The target was a carboxypeptidase regulatory-like domain-containing protein from Planctomycetota.

Target sequence: MTLTRRAAVAALFVLTCSALSCGGPKRKPTYPTEGTLLLAGKPVGGVTVFLYSTDANETEPTHPFATTNPDGTFSLTTSAQNDGAPAGEYIVTLLYEPLDSPLARAKGKPPTFDKKYSDPKTSPLRAKIENKPKNTLDPFDVR

Starting minibinder sequence: GLSKEEAEREYRAYVRAYKHWLRYYIKEGKIKSEKEIEELDRKFRRHLPSSFTDFPDWREILQ

A model of the two together, with the target as the first chain:
Amino acid sequence: MTLTRRAAVAALFVLTCSALSCGGPKRKPTYPTEGTLLLAGKPVGGVTVFLYSTDANETEPTHPFATTNPDGTFSLTTSAQNDGAPAGEYIVTLLYEPLDSPLARAKGKPPTFDKKYSDPKTSPLRAKIENKPKNTLDPFDVR
Amino acid sequence: GLSKEEAEREYRAYVRAYKHWLRYYIKEGKIKSEKEIEELDRKFRRHLPSSFTDFPDWREILQ
Repeated sequence: MTLTRRAAVAALFVLTCSALSCGGPKRKPTYPTEGTLLLAGKPVGGVTVFLYSTDANETEPTHPFATTNPDGTFSLTTSAQNDGAPAGEYIVTLLYEPLDSPLARAKGKPPTFDKKYSDPKTSPLRAKIENKPKNTLDPFDVR
Repeated sequence: GLSKEEAEREYRAYVRAYKHWLRYYIKEGKIKSEKEIEELDRKFRRHLPSSFTDFPDWREILQ
């Protein structure tokens, strides 16, 4: 059964109201985007991925993010679960914080990859998202 | 289908991401007014999975 189509029906709402009085909030289109995160060639889960728009003329904040699965894969979320991100070019940062693990906190283990990846001002990671039905990013292989 | 444990991890990931973006945009000066904070909050809340019933208030996040 394809009962998951209910969200898609909302995307078919009538936009024939072209009158000036049709001033409902506009959303930037998003394009589904998947990627993979590797640490020294091996998949890493539990990492939060943030995408920062490089468009200097951006008038509205965007907030694309994902959390990597155990196999290192991730799917971006901006306005709705797994909807991707607006088309454009992005700086990518990584945040590794184990979710409320007393054992991890007790050991005081640091993040396992270079701090440069945690700051949009120093991160070398980039993503380009195009206006197409599915974007598959090149894998991010970090140290 | 998510298991209970998977759903809890996803919930915490959404909270972490919201906290990050809210703090980032305020710190960078890209969101300056309470009205702008409330707009970002509404965008996040509008599309939360229905299983997220206790999503934190932005005032609590910024403390």

Every effect reported here rests on a computer model's assessment of a predicted interface, so neither the structures nor the outcomes were measured.

The first round applied Tyr14→Gln/Trp21→Tyr/Gly29→Lys to the binder's first helix, and predicted binding improved. Trp21 had lain against target Phe50, Leu51, Tyr52, His63 and Pro64, hydrogen-bonding to the His63 backbone. In a shifted pose, tyrosine kept those neighbours but bonded to the backbone of target Leu51 and Pro64, as suits a hydroxyl that can both donate and accept. Gln14 stayed against target Phe65 and added a bond to the Thr78 backbone, while Lys29 reached the backbone of target Glu58, where glycine had made no lasting contact. This variant became the working design.

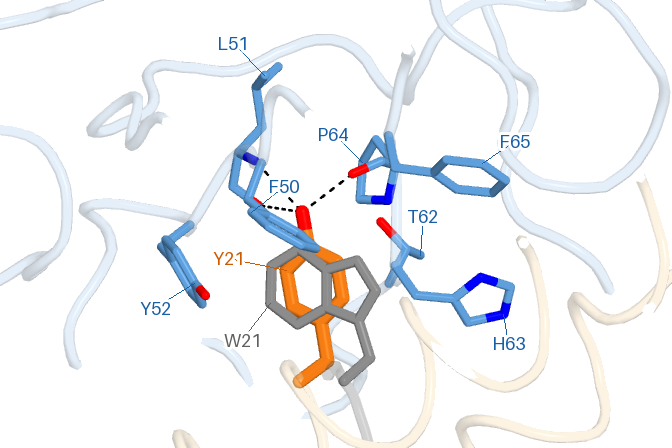
Trp21→Tyr, with the old side chain in gray, the new one in orange, and target residues including Phe50, Leu51, His63 and Pro64 in blue. Throughout, dashed lines are the polar contacts of just the one model drawn; the text counts only contacts that most of the models share.

With His20→Phe/Tyr25→Met/His47→Trp, the modelled interaction became far weaker. His20 had rested on target Phe50 and Leu95, and Tyr25 on target Tyr52 and Pro61. His47, in the second helix, had nestled among target loops and bonded to the Lys28 backbone. Tryptophan may have been too bulky there, but the variant could not be placed reliably, leaving the cause open. The changes were discarded.

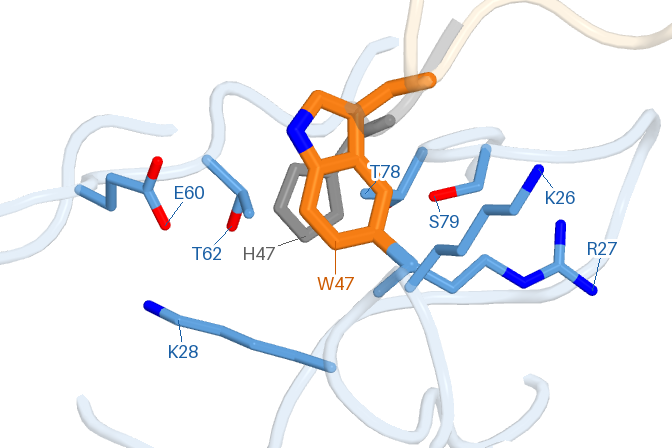
His47→Trp, shown with target Arg27, Lys28, Glu60, Thr62 and Ser79.

Ile31→Leu/Phe44→Leu was predicted to be beneficial. Binder position 31, in a loop, had no persistent target contact with either side chain. In the second helix, Leu44 met target Pro61, Thr62 and His63 just as phenylalanine had, so an aromatic ring seemed unnecessary. The smaller residue may have let the helix settle more comfortably, although neither change was tested alone. Both entered the working design.

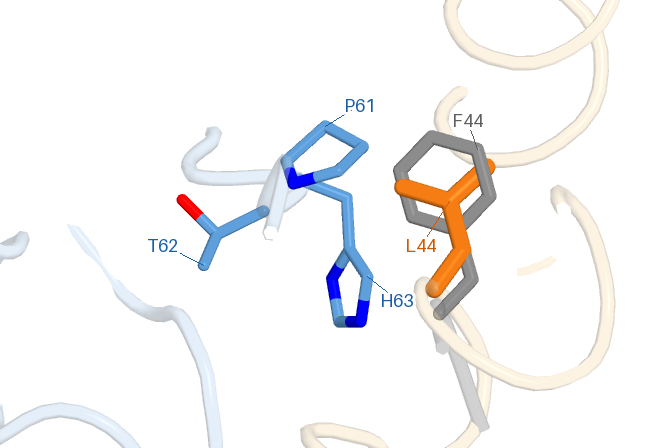
Phe44→Leu beside target Pro61, Thr62 and His63.

The next round tried Ala13→Lys/Tyr25→Glu/Lys43→Glu, which sharply reduced predicted binding. Ala13 had sat against target Phe65, whereas lysine lay by target Thr67 and Leu99. Neither glutamate engaged the target, so Tyr25's contact with target Pro61 and Lys43's bond to the target Thr59 backbone disappeared. That target loop carries Glu58 and Glu60 and plausibly repelled the added negative charge. The set was not kept.

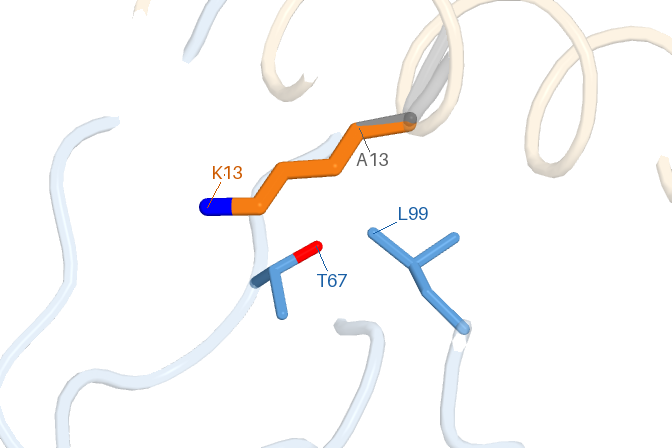
Ala13→Lys with target Thr67 and Leu99, the old binder laid onto the new pose.

The lone reversion Tyr21→Trp was predicted to bind far worse than the working design. The indole touched the same target residues as the phenol, but exchanged the backbone bonds to target Leu51 and Pro64 for bonding to the His63 backbone. Binder Ala13 also left target Phe65, and binder Lys29 released target Glu58. This comparison isolated the advantage of tyrosine, whose size and hydroxyl probably matched the site better. Tyr21 stayed.

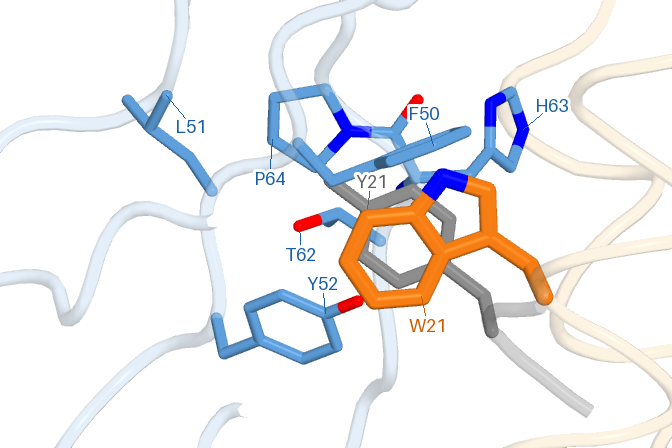
Tyr21→Trp among target Phe50, Leu51, Tyr52, His63 and Pro64.

Gln14→Arg left predicted binding essentially unchanged. Glutamine, by then hydrogen-bonded to target His63, gave way to an arginine that bonded to the backbone of target Thr78. Both leaned on target Phe65, suggesting that either flexible chain with a polar tip could serve. The working design retained glutamine.

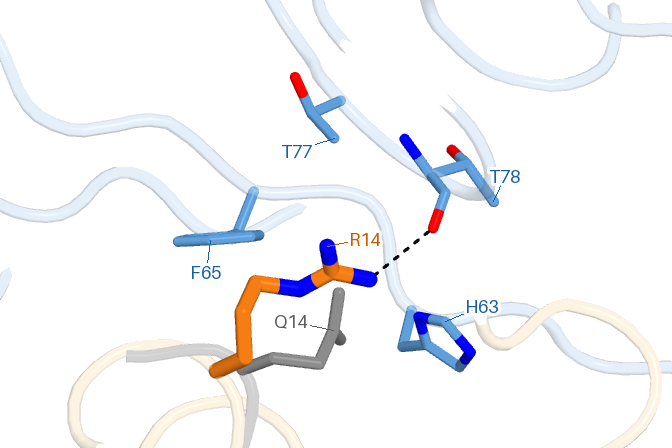
Gln14→Arg near target His63, Phe65, Thr77 and Thr78.

Tyr18→Phe, in the first helix, was predicted to be neutral. Tyrosine had packed against target His63, which phenylalanine only grazed. Meanwhile binder Gln14 switched its hydrogen bond from target His63 to the Thr78 backbone, and binder Lys43 met target Pro61. This hydroxyl appeared dispensable, but the change offered no advantage and was left out.

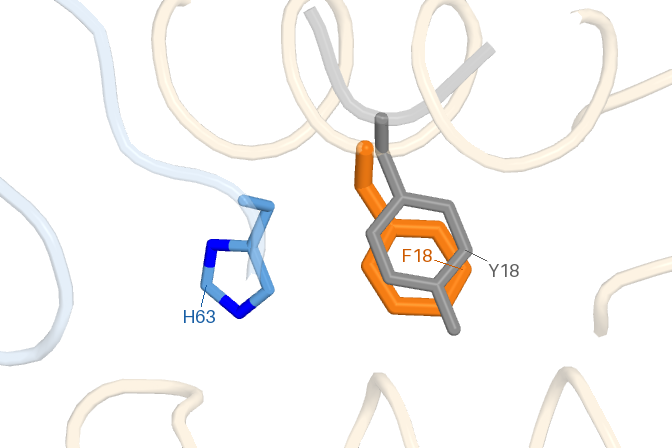
Tyr18→Phe next to target His63.

Predicted binding fell steeply with Ala17→Gln/Leu44→Ala/Leu48→Pro. No dependable model of the complex emerged, so only the former contacts offered clues. Ala17 had faced target Phe65, Leu44 had covered target Pro61 through His63, and the loop residue Leu48 had touched target His63 while its backbone bonded to target Arg27. Alanine would remove nonpolar surface, and proline would constrain the loop and eliminate an amide hydrogen. Any of the changes could have contributed, and none was adopted.

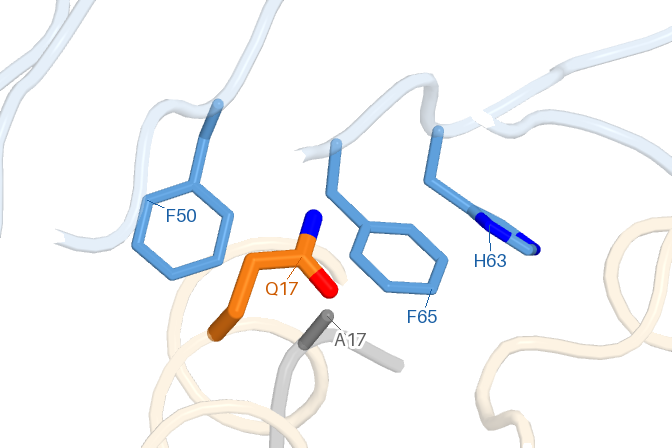
Ala17→Gln, shown with target Phe50, His63 and Phe65.

Tyr21→Ile/Pro49→Leu made the modelled interaction much weaker. Isoleucine still reached target Tyr52 and His63, but lost Phe50, Leu51 and Pro64 along with the backbone hydrogen bonds. In the binder's loop, Leu49 added target Ala80 to proline's contact with Ser79. Removing the phenol with nothing to take over its role seemed the likelier cause, though a looser loop could also have mattered. The pair was dropped.

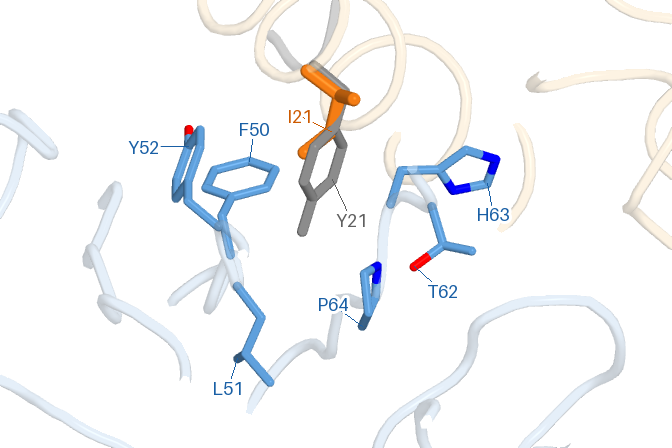
Tyr21→Ile among target Phe50, Leu51, Tyr52, His63 and Pro64.

After Ala17→Glu/Tyr21→Ala/Glu28→Ile, predicted binding was about the same as for the working design. Ala21 touched only target His63, but the pose shifted and Glu17, a helical turn away, lay against target Phe50 and His63 and hydrogen-bonded to target Tyr52 and His63. Ile28 found target Ala56, and binder Tyr24 and Tyr25 bonded to the target backbone at Ser53 and Thr62, respectively. These contacts apparently compensated for the missing phenol. The alternative arrangement was not carried forward.

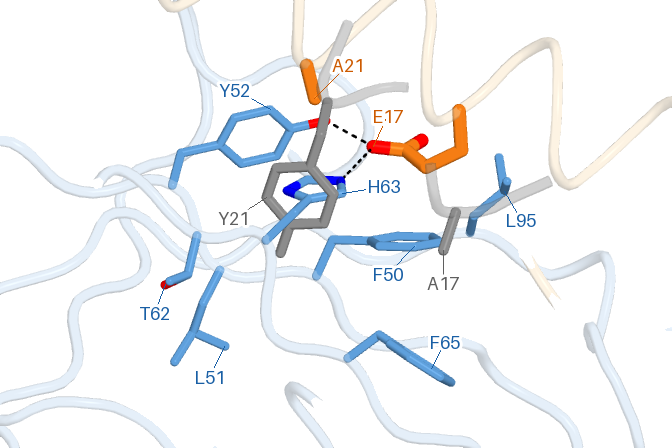
Tyr21→Ala/Ala17→Glu with target Phe50, Tyr52, His63 and Phe65.

A variant bearing Glu10→Asn/His20→Arg/Tyr21→Trp was predicted to bind far worse, and its position on the target was uncertain. Glu10 had only brushed target Gln81, while His20 had lain on target Phe50. Tryptophan at binder position 21 had already been costly alone and might have sufficed to explain the loss, so little could be learned about its companions. All were set aside.

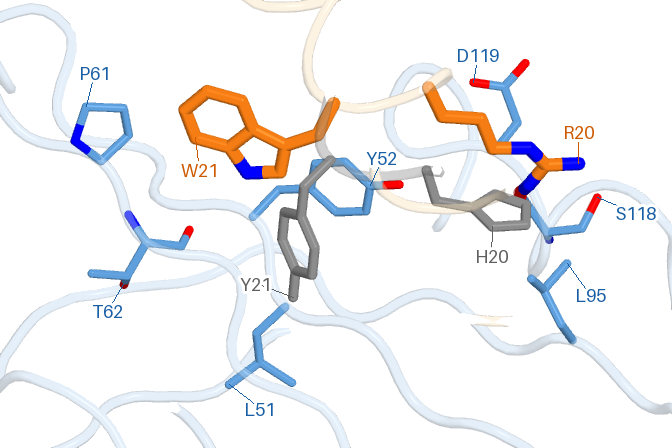
Tyr21→Trp/His20→Arg, shown with target Leu51, Tyr52, Pro61 and Leu95.

His47→Glu was predicted to be strongly deleterious. Histidine had spanned target Arg27, Thr62, His63 and Thr78, with hydrogen bonds to Lys28 and Ser79. Glutamate bonded to target His63 instead and stayed by Thr62, abandoning the other loops. The pose moved, and binder Tyr21 lost its packing against target Pro64. Despite the basic target residues nearby, a carboxylate seemed unable to bridge these loops as the imidazole had. His47 was retained.

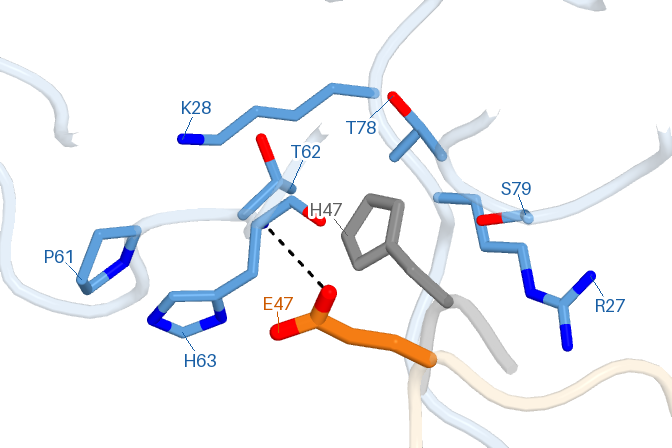
His47→Glu amid target Arg27, Lys28, Thr62, His63 and Ser79.

The modelled interaction weakened with Gln14→His/Ala17→Gln/Tyr25→Phe. His14 remained on target Phe65 but lacked glutamine's bond to His63. Gln17 spread from target Phe65 onto Thr48 and Phe50, and Phe25 preserved the contact with target Pro61. Broader contact thus brought no net gain, perhaps because glutamine's amide was partly buried without a hydrogen-bond partner. The individual effects could not be separated, and the working design stood.

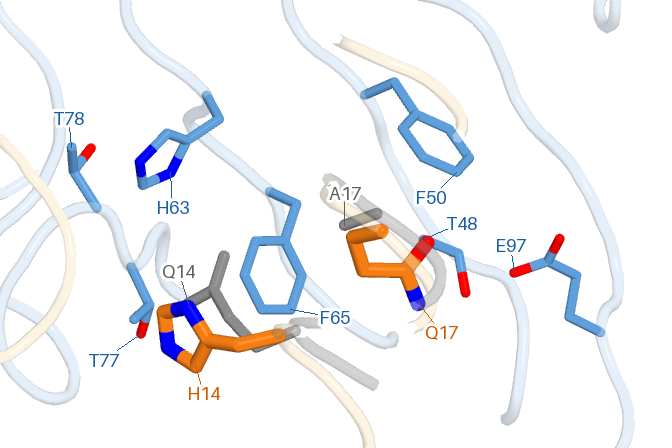
Ala17→Gln/Gln14→His near target Thr48, Phe50, His63 and Phe65.

Lys4→Pro/Ala7→Arg/His47→Asp reduced predicted binding. Binder positions 4 and 7 had no stable target contact before or after. Asp47 held on to target His63, Thr78 and Ser79, but lost Arg27, Thr62 and the bond to the Lys28 backbone. This again suggested that an acid was a poor substitute for the ring, although proline might also have affected the start of the first helix. The changes were rejected.

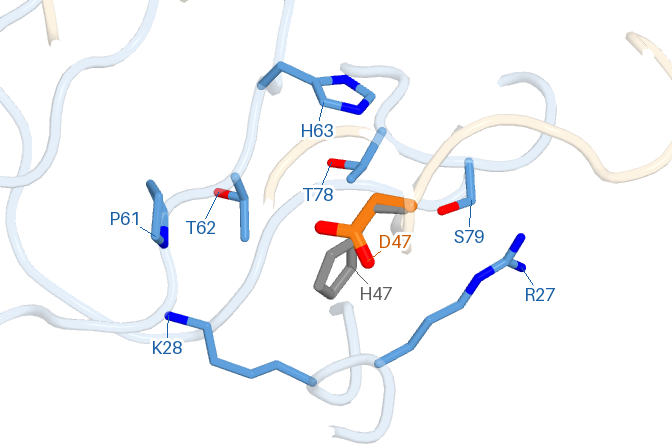
His47→Asp amid target Arg27, Lys28, His63, Thr78 and Ser79.

Phe52→Tyr, in a binder loop, improved predicted binding. Neither ring made sustained contact with the target, and the only difference noted elsewhere was the loss of binder Gln14's hydrogen bond to target His63. The contacts therefore did not explain the gain, though the hydroxyl might have helped to steady the binder's own loop. The change joined the working design.

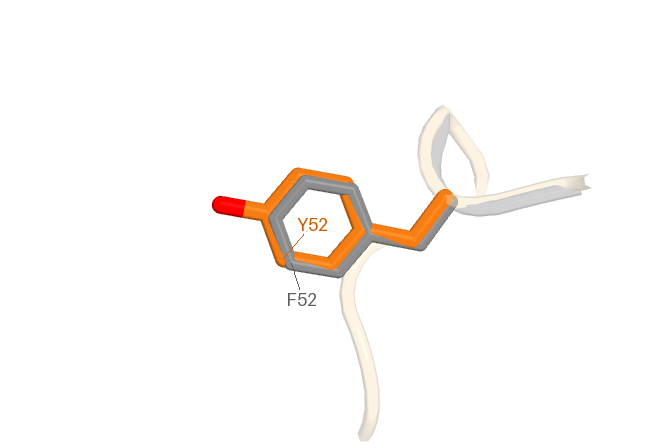
The binder's Phe52→Tyr, with no target residue near enough to be drawn.

With Leu40→Met/Leu48→Ile, the binder was predicted to bind worse. Position 40, in the second helix, remained at the fringe of target Pro61, and Ile48 reproduced leucine's contacts with target Arg27 and His63. Branching closer to the backbone can restrict a loop, but nothing in the contacts accounted for the loss. Both leucines were kept.

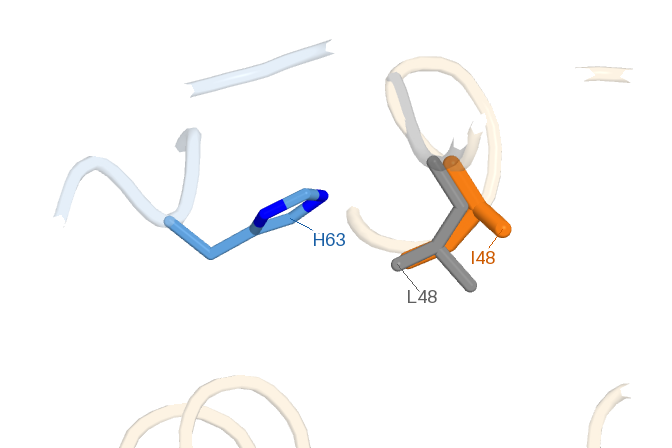
Leu48→Ile beside target His63.

Arg16→Asp, in the first helix, weakened the modelled interaction. Arginine had made only glancing contact with target Glu97, but aspartate placed a negative charge near that carboxylate. Because charges interact without close packing, replacing attraction with repulsion was a reasonable explanation, possibly compounded by aspartate's low helix propensity. Arginine remained.

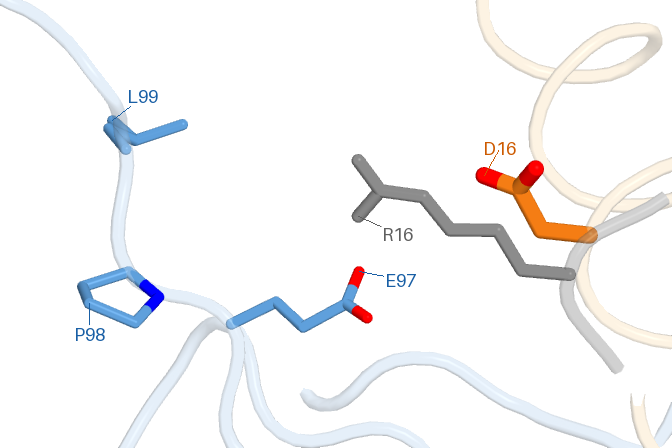
Arg16→Asp near target Glu97, Pro98 and Leu99.

Lys29→His made no appreciable difference to predicted binding. Lysine's hydrogen bond to the backbone of target Glu58 was lost, and histidine scarcely reached that residue. The bond was probably worth little, as is common where water competes at the edge of an interface. The working design kept lysine.

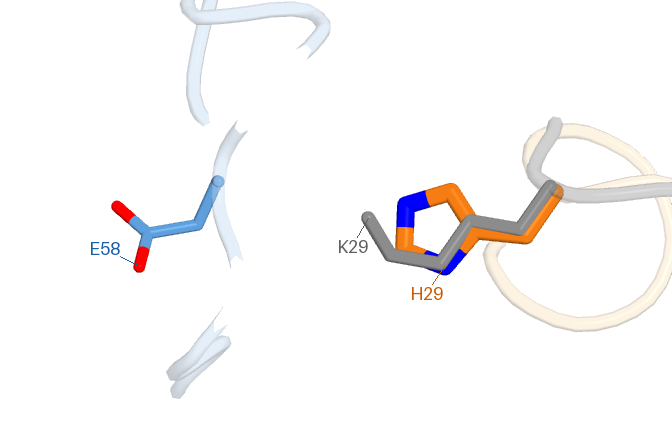
Lys29→His next to target Glu58.

The best design overall carried Tyr14→Gln/Trp21→Tyr/Gly29→Lys/Ile31→Leu/Phe44→Leu/Phe52→Tyr. It was predicted to bind far better than the starting minibinder, and its interface was modelled with confidence.

Final sequence: GLSKEEAEREYRAQVRAYKHYLRYYIKEKKLKSEKEIEELDRKLRRHLPSSYTDFPDWREILQ

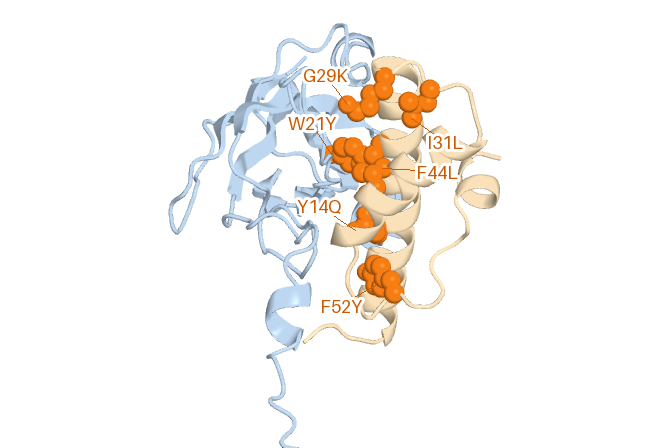
The whole final complex, with the target in pale blue, the binder in pale orange, and side chains that differ from the start as orange spheres.

Taken together, the predictions favored a binder anchored through positions 21 and 47. At 21 they preferred tyrosine, with its ring against target Phe50, Tyr52 and His63 and its hydroxyl bonded to the target backbone. Tryptophan fared much worse, as did isoleucine in a paired change, and alanine was tolerated in a rearranged interface that included binder Glu17. At 47 they preferred histidine, which linked the target loops bearing Arg27, His63 and Ser79, and every variant with an acid or tryptophan there lost ground.

Around these anchors, the favored design placed Ala13 and Ala17 against target Phe65, His20 on target Phe50, Tyr24 on target Tyr52, Tyr25 on target Pro61, and Leu44 and Leu48 around target His63, although none of these choices was tested singly. Binder positions 14, 18 and 29 accepted the single substitutions tried, while tyrosine at binder position 52 helped without steady target contact. The predictions argued against negative charge facing target Glu97 and, less directly, near target Glu58 and Glu60. They also cautioned against assuming that conservative replacements of binder Leu40 and Leu48 were harmless merely because the contacts looked the same.